An arginine on one of the target's strands sits at the heart of this site, where the starting nanobody's CDR3 loop meets it with a salt bridge, hydrogen bonds and side-chain packing. The target is a SmpA / OmlA family protein from the Bacteroidota/Chlorobiota group.

Target sequence: MRMFLWILGVMLLSACQKTEVKLANFDKNLWQSDSKGCKNTRLQMLISLEKQKEKLLGLSQEKVTEILGKPDRQDLQKRNAKRFVYYVSEGLQCGKGTNEGIALILQFGALNYVSEIYRNRYE

Starting nanobody: QVQLQESGGGLVAAGGSLRLSCAASGNISGILLTGWYRQAPGKERELVASIISKGQPMYADSVKGRFTISRDNAKNTVYLAMASLKPEDTAVYYCAALDRYIRYSGSPGDDGFDYWGQGTQVTVSS

Folding the sequences together gives this model.
Amino acid sequence: MRMFLWILGVMLLSACQKTEVKLANFDKNLWQSDSKGCKNTRLQMLISLEKQKEKLLGLSQEKVTEILGKPDRQDLQKRNAKRFVYYVSEGLQCGKGTNEGIALILQFGALNYVSEIYRNRYE
Amino acid sequence: QVQLQESGGGLVAAGGSLRLSCAASGNISGILLTGWYRQAPGKERELVASIISKGQPMYADSVKGRFTISRDNAKNTVYLAMASLKPEDTAVYYCAALDRYIRYSGSPGDDGFDYWGQGTQVTVSS
Repeated sequence: MRMFLWILGVMLLSACQKTEVKLANFDKNLWQSDSKGCKNTRLQMLISLEKQKEKLLGLSQEKVTEILGKPDRQDLQKRNAKRFVYYVSEGLQCGKGTNEGIALILQFGALNYVSEIYRNRYE
Repeated sequence: QVQLQESGGGLVAAGGSLRLSCAASGNISGILLTGWYRQAPGKERELVASIISKGQPMYADSVKGRFTISRDNAKNTVYLAMASLKPEDTAVYYCAALDRYIRYSGSPGDDGFDYWGQGTQVTVSS
């Protein structure tokens, strides 16, 4: 049992020691130019970004901000967990329509690392 | 449930043209984005072109200037007009769509589209 814990710890350290994260075919400036997703530019970028979302799992809030820029919203959850919300399509957040926009959501776990990435409607 | 049906594939000589169609049926009101993918034998699927519900298109660099994506909202159909075809365009072409009502978290490496057609073969002979 103690040998298993040592092996698991080494694997976790290796994952945390990634020195550079770069998204292929991703233009941060173009992504940020569509803050709140009201131009649908982020929607057209979304699929390419989601295909490589594993590069974002386990990252800190600071590293996510370096890669994706400032989120459109930061929601606090139970036990100080946090969500970064990037709206990707137009919706109620743009002051029009009857539907929520969809967002790319990065859920941070209790240790403040990205634990889940998903898209869903978001108000 | 949404169904996507591709048509318009076939055999064509290099330099020729084809137009693919993707007809959508079912509960289509949530569709925000429709895309065309292709997969050549032994290669990964790659996005070729996409179009949002309001008609704004996007293209892969390899097809820019040769392919045109468009939509006919009355027919719930998205088209891929392919011109100046090359042997390297030979692939199975798939239509895919993203639905605003589907929560998606996907596996690493997943393409992120919620609905897929069965594919249509395009073969470009030299």

That arginine is Arg119, with each chain numbered sequentially rather than by an antibody scheme. All structures and outcomes here are computed predictions, untested by experiment. Each round alters the template, meaning the best design so far.

Problem 1. What does L98I/R100G, in CDR3, do to the starting design?

Solution. Predicted affinity falls sharply. In the template, binder Leu98 rests against target Arg119, while binder Arg100 touches target Asn99 and hydrogen-bonds to the Glu100 backbone. The variant cannot be placed reliably. Glycine removes a long side chain and may loosen the loop, but either change could be responsible.

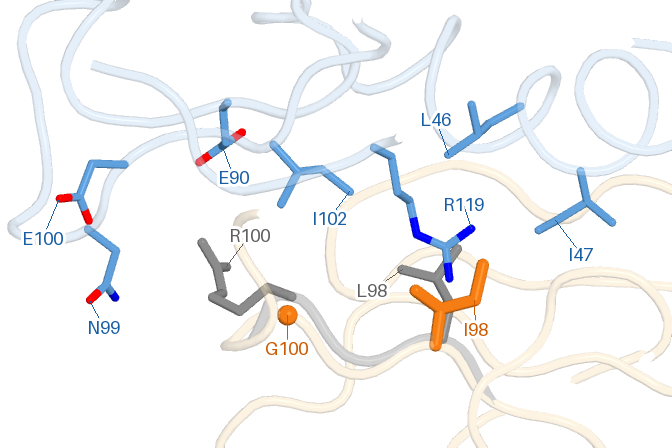
L98I/R100G is overlaid on the template's pose near target Asn99, Glu100 and Arg119, with old side chains gray, new ones orange and target residues blue. In every panel, a dashed line is a polar contact in that particular model; the text goes by what most predictions agree on, which may be fewer bonds.

Problem 2. How does R103Y/P108M, also in CDR3, fare?

Solution. Predicted affinity falls. The template's Arg103 forms a salt bridge with target Glu116 and lies against Tyr118 and Asn120, and its Pro108 touches target Glu54. Tyrosine lacks the charge and methionine lacks proline's rigidity, so either loss may matter, though the variant's pose is uncertain.

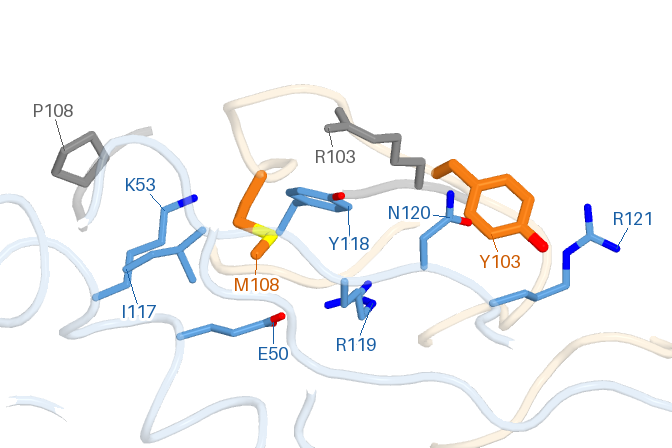
R103Y/P108M is overlaid on the template's pose near target Lys53, Tyr118 and Asn120.

Problem 3. What follows from S53N in CDR2?

Solution. Predicted affinity rises, and this variant becomes the template. Neither serine nor asparagine at binder position 53 keeps a lasting contact with the target, so the contacts do not explain the gain.

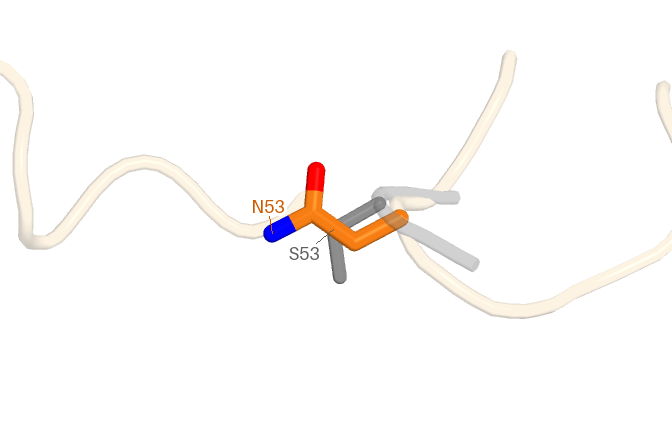
S53N is shown with no target residue near enough to draw.

Problem 4. Does Y101F in CDR3 make a difference?

Solution. Predicted affinity holds about level, and the template keeps Tyr101. Both rings lie against target Arg121, which suggests that the tyrosine hydroxyl adds little.

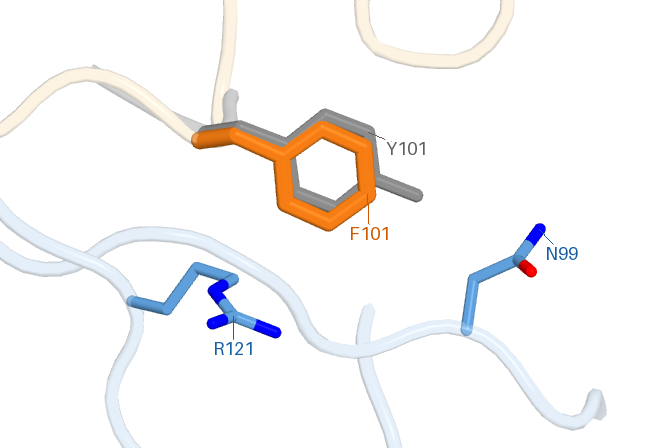
Y101F is shown beside target Asn99 and Arg121.

Problem 5. What happens with L32R/R100S, spanning CDR1 and CDR3?

Solution. There is a large fall in predicted affinity. Binder Arg32 keeps leucine's contact with target Ile102 and also reaches Glu100, hydrogen-bonding to its backbone. Binder Ser100 loses arginine's bond to that backbone, still touches target Ile102, and gains a main-chain bond with target Arg121. Binder Ile52 loses touch with target Gln44. The new bonds may not repay the cost of placing a charge against a nonpolar side chain, but neither change is tested alone.

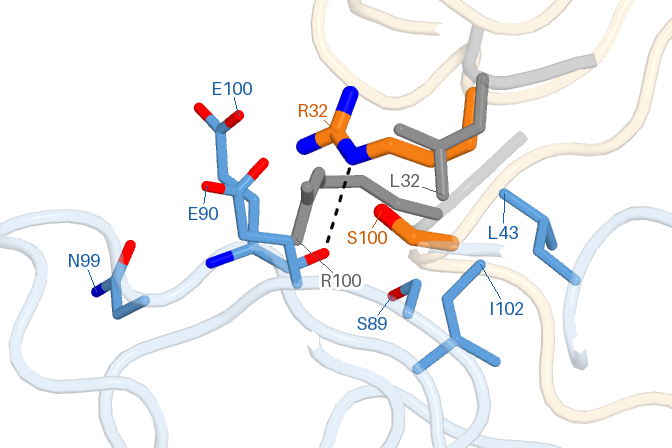
L32R/R100S is shown with target Asn99, Glu100 and Ile102.

Problem 6. What is the effect of D114L, late in CDR3?

Solution. Predicted affinity falls steeply, and no dependable pose emerges. Binder Asp114 forms a salt bridge with target Arg119, which the uncharged leucine cannot do. As a lone change, this points to the charge pair as an anchor.

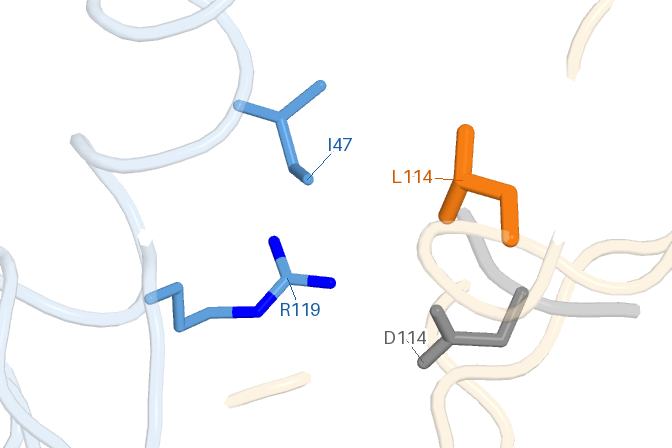
D114L is laid onto the template's pose beside target Ile47 and Arg119.

Problem 7. How does the template respond to M58K in CDR2?

Solution. Its predicted affinity falls a long way. Binder Met58 leans on target Gln44, whereas the lysine variant has no well-defined placement. Lysine is similarly long and flexible, so its positive charge may be what suits this spot poorly.

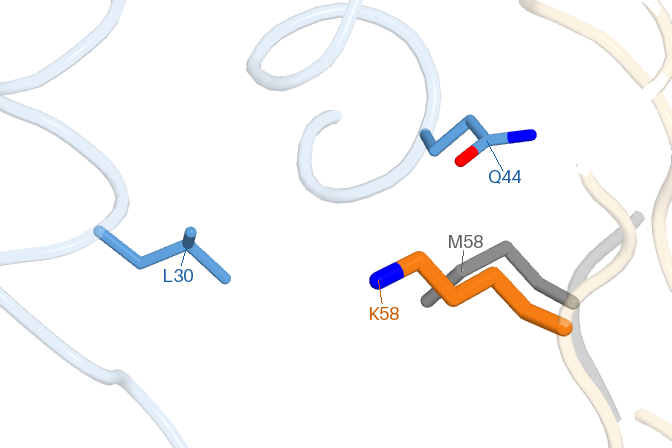
M58K is laid onto the template's pose near target Leu30 and Gln44.

Problem 8. What comes of I52W/Y104E, in CDR2 and CDR3?

Solution. Predicted affinity falls heavily. The template's Ile52 nestles against target Asn40, Leu43 and Gln44. Its Tyr104 lies against target Glu50 and Arg119 and shares a main-chain hydrogen bond with the latter. Tryptophan may be too bulky, and glutamate may repel Glu50, but there is no trustworthy pose to check either idea.

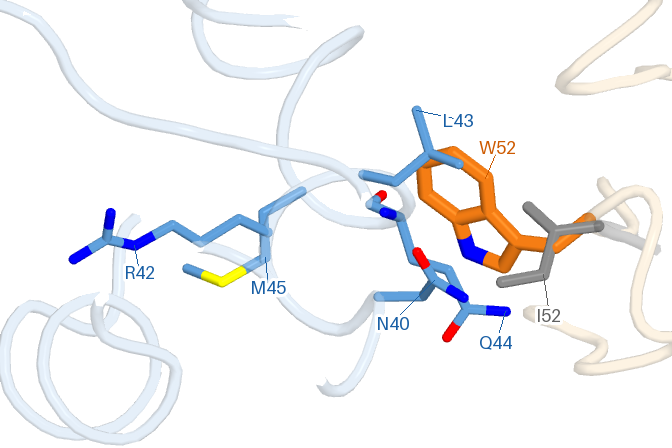
I52W is overlaid on the template's pose among target Asn40, Leu43 and Gln44.

Problem 9. Where does L33Y in CDR1 lead?

Solution. It leads to a large fall in predicted affinity. Binder Leu33 makes a nonpolar contact with Ile47 on a target helix. The variant's position is unresolved, but a larger ring with a polar tip plausibly fits this patch badly.

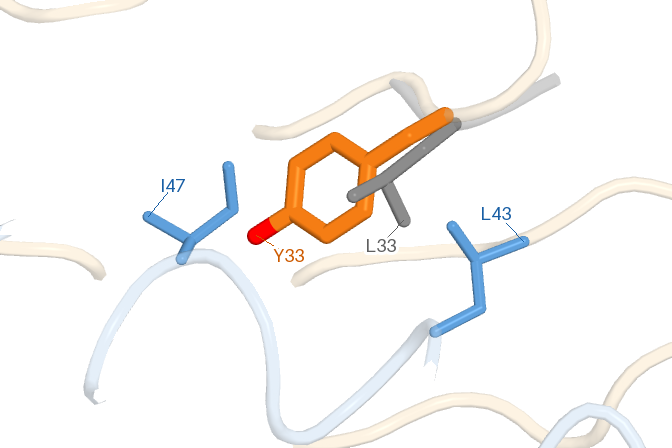
L33Y is overlaid on the template's pose beside target Leu43 and Ile47.

Problem 10. What does Y101H/Y104L do in CDR3?

Solution. Predicted affinity falls sharply. Binder Tyr101 and Tyr104 lie against target Arg121 and Arg119 respectively, and aromatic rings pair well with arginine's flat charged group. The replacements may cover these residues less well, although the variant yields no reliable pose and this round cannot divide the blame.

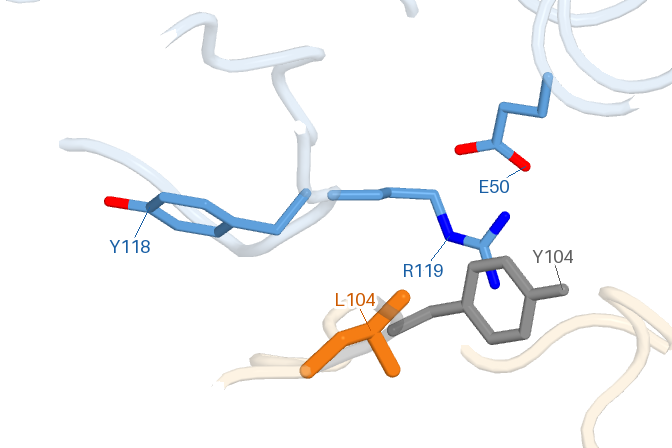
Y104L is laid onto the template's pose near target Glu50, Tyr118 and Arg119.

Problem 11. How does I52T/M58S in CDR2 compare with the template?

Solution. Predicted affinity rises greatly, and both changes are carried forward. Binder Thr52 keeps isoleucine's contacts with target Leu43 and Gln44 but not Asn40, and binder Ser58 still touches Gln44. Nearby, binder Ser50 gains a hydrogen bond to Gln44, and binder Gln56 gains bonds to target Asn40 and the Lys39 backbone, while binder Leu33 leaves target Ile47. Smaller polar side chains may let CDR2 settle where its other residues can bond. That fits the earlier results with tryptophan and lysine, though the credit belongs to the pair.

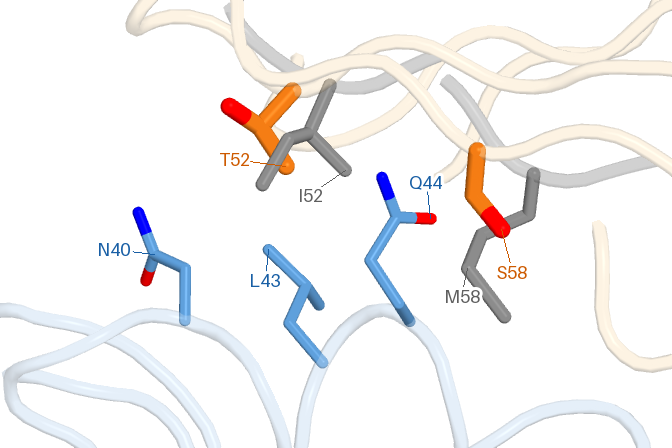
I52T/M58S is shown with target Asn40, Leu43 and Gln44.

Problem 12. What is the result of L32Y in CDR1?

Solution. Predicted affinity falls far below the template's. Binder Leu32 sits against target Ile102, and with tyrosine the complex cannot be modelled with confidence. Together with the arginine of round 5, this suggests a preference for a modest nonpolar side chain.

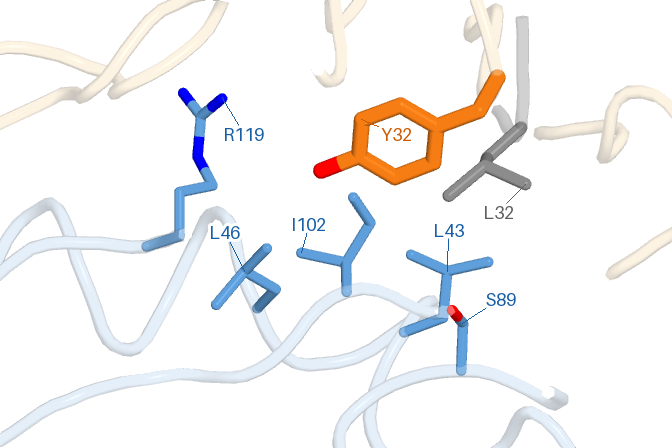
L32Y is overlaid on the template's pose near target Leu43, Leu46 and Ile102.

Problem 13. How does the CDR3 change Y104L fare by itself?

Solution. The fall in predicted affinity is large. Binder Leu104 still touches target Arg119 but loses tyrosine's main-chain bond to it and the contact with target Glu50. Also gone are the hydrogen bonds from binder Ser50 and Ser105 to target Gln44 and Lys53 respectively, and binder Asp111's salt bridge with target Lys51. New contacts, from binder Leu32 to target Leu43 and binder Pro57 to target Gln44, do not compensate. The tyrosine appears to help position the surrounding loop.

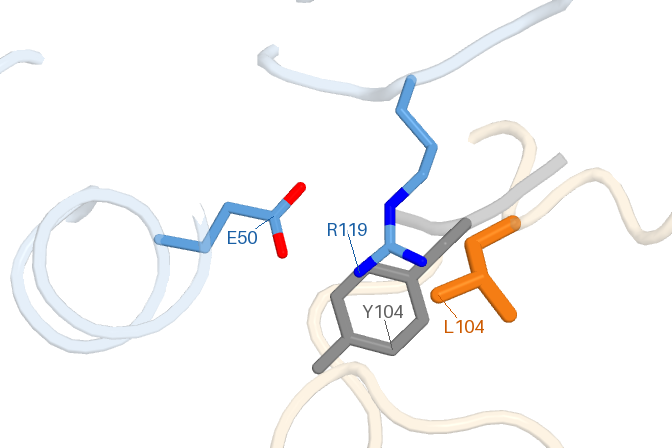
Y104L is shown beside target Glu50 and Arg119.

Problem 14. What does I102L/S107P in the binder's CDR3 bring?

Solution. It brings a rise in predicted affinity, and both changes enter the template. Before and after, binder residue 102 only grazes target Arg119 and Asn120, and binder residue 107 only brushes target Lys53. Binder Ser105, however, trades its backbone hydrogen bond to Lys53 for a bond to the target's Ile117 backbone. The benefit may come from loop shape, which proline restricts, but neither change is isolated.

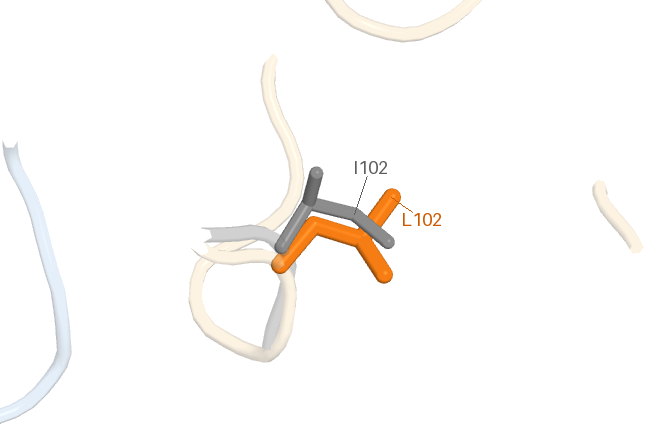
I102L is shown with no target residue close enough to include.

Problem 15. What happens when G112I is made in CDR3?

Solution. Predicted affinity falls steeply. Binder Ile112 keeps glycine's backbone bond to target Arg119 and adds packing against Leu46, Ile47 and Glu50. Binder Leu33 and Leu47 also reach target Ile47, and binder Leu102 gains a backbone bond to Arg119, while binder Ser105 loses its bond to target Ile117. These mostly added contacts do not explain the fall. The bulky side chain may strain a loop shape that glycine allows.

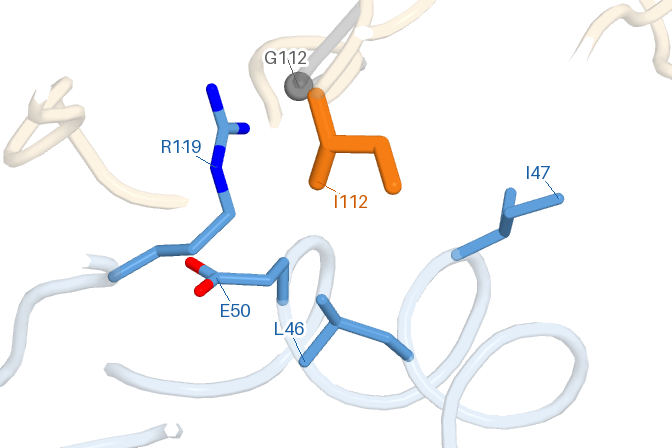
G112I is shown among target Leu46, Ile47, Glu50 and Arg119.

The best design overall comes from round 14 and carries I52T/S53N/M58S/I102L/S107P. Its interface is confidently modelled, and its predicted affinity is far above the starting design's.

Final sequence: QVQLQESGGGLVAAGGSLRLSCAASGNISGILLTGWYRQAPGKERELVASITNKGQPSYADSVKGRFTISRDNAKNTVYLAMASLKPEDTAVYYCAALDRYLRYSGPPGDDGFDYWGQGTQVTVSS

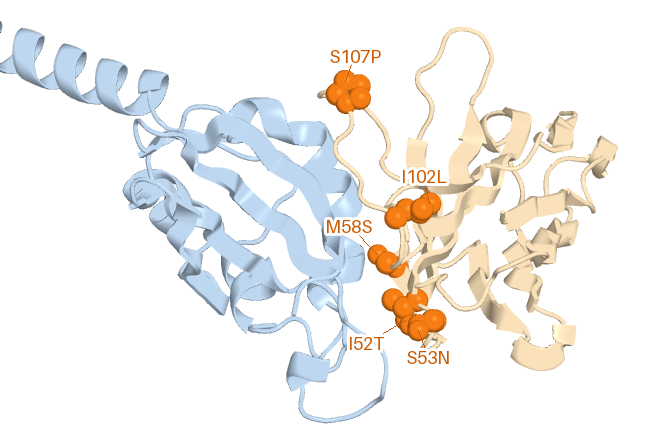
The whole final complex shows the target in pale blue and the binder in pale orange, with side chains that differ from the start as orange spheres.

The predictions favor a CDR3 that surrounds target Arg119, most clearly with an acidic side chain at binder position 114, tyrosine at 104 and glycine at 112. Either tyrosine or phenylalanine serves at 101, against target Arg121. Binder Leu98, Arg100, Arg103 and Pro108 also look worth keeping, though they are changed only in pairs. In CDR1, leucines at 32 and 33 suit the target's nonpolar Ile102, Leu43 and Ile47. In CDR2, small neutral polar residues at 52 and 58 are favored together, alongside hydrogen bonds to target Asn40 and Gln44.

The predictions disfavor tyrosine at binder position 32 or 33, lysine at 58, bulk at 112, and loss of the ring at 104 or the charge at 114. Extra contacts alone do not ensure higher predicted affinity, while positions that hardly meet the target can still raise it.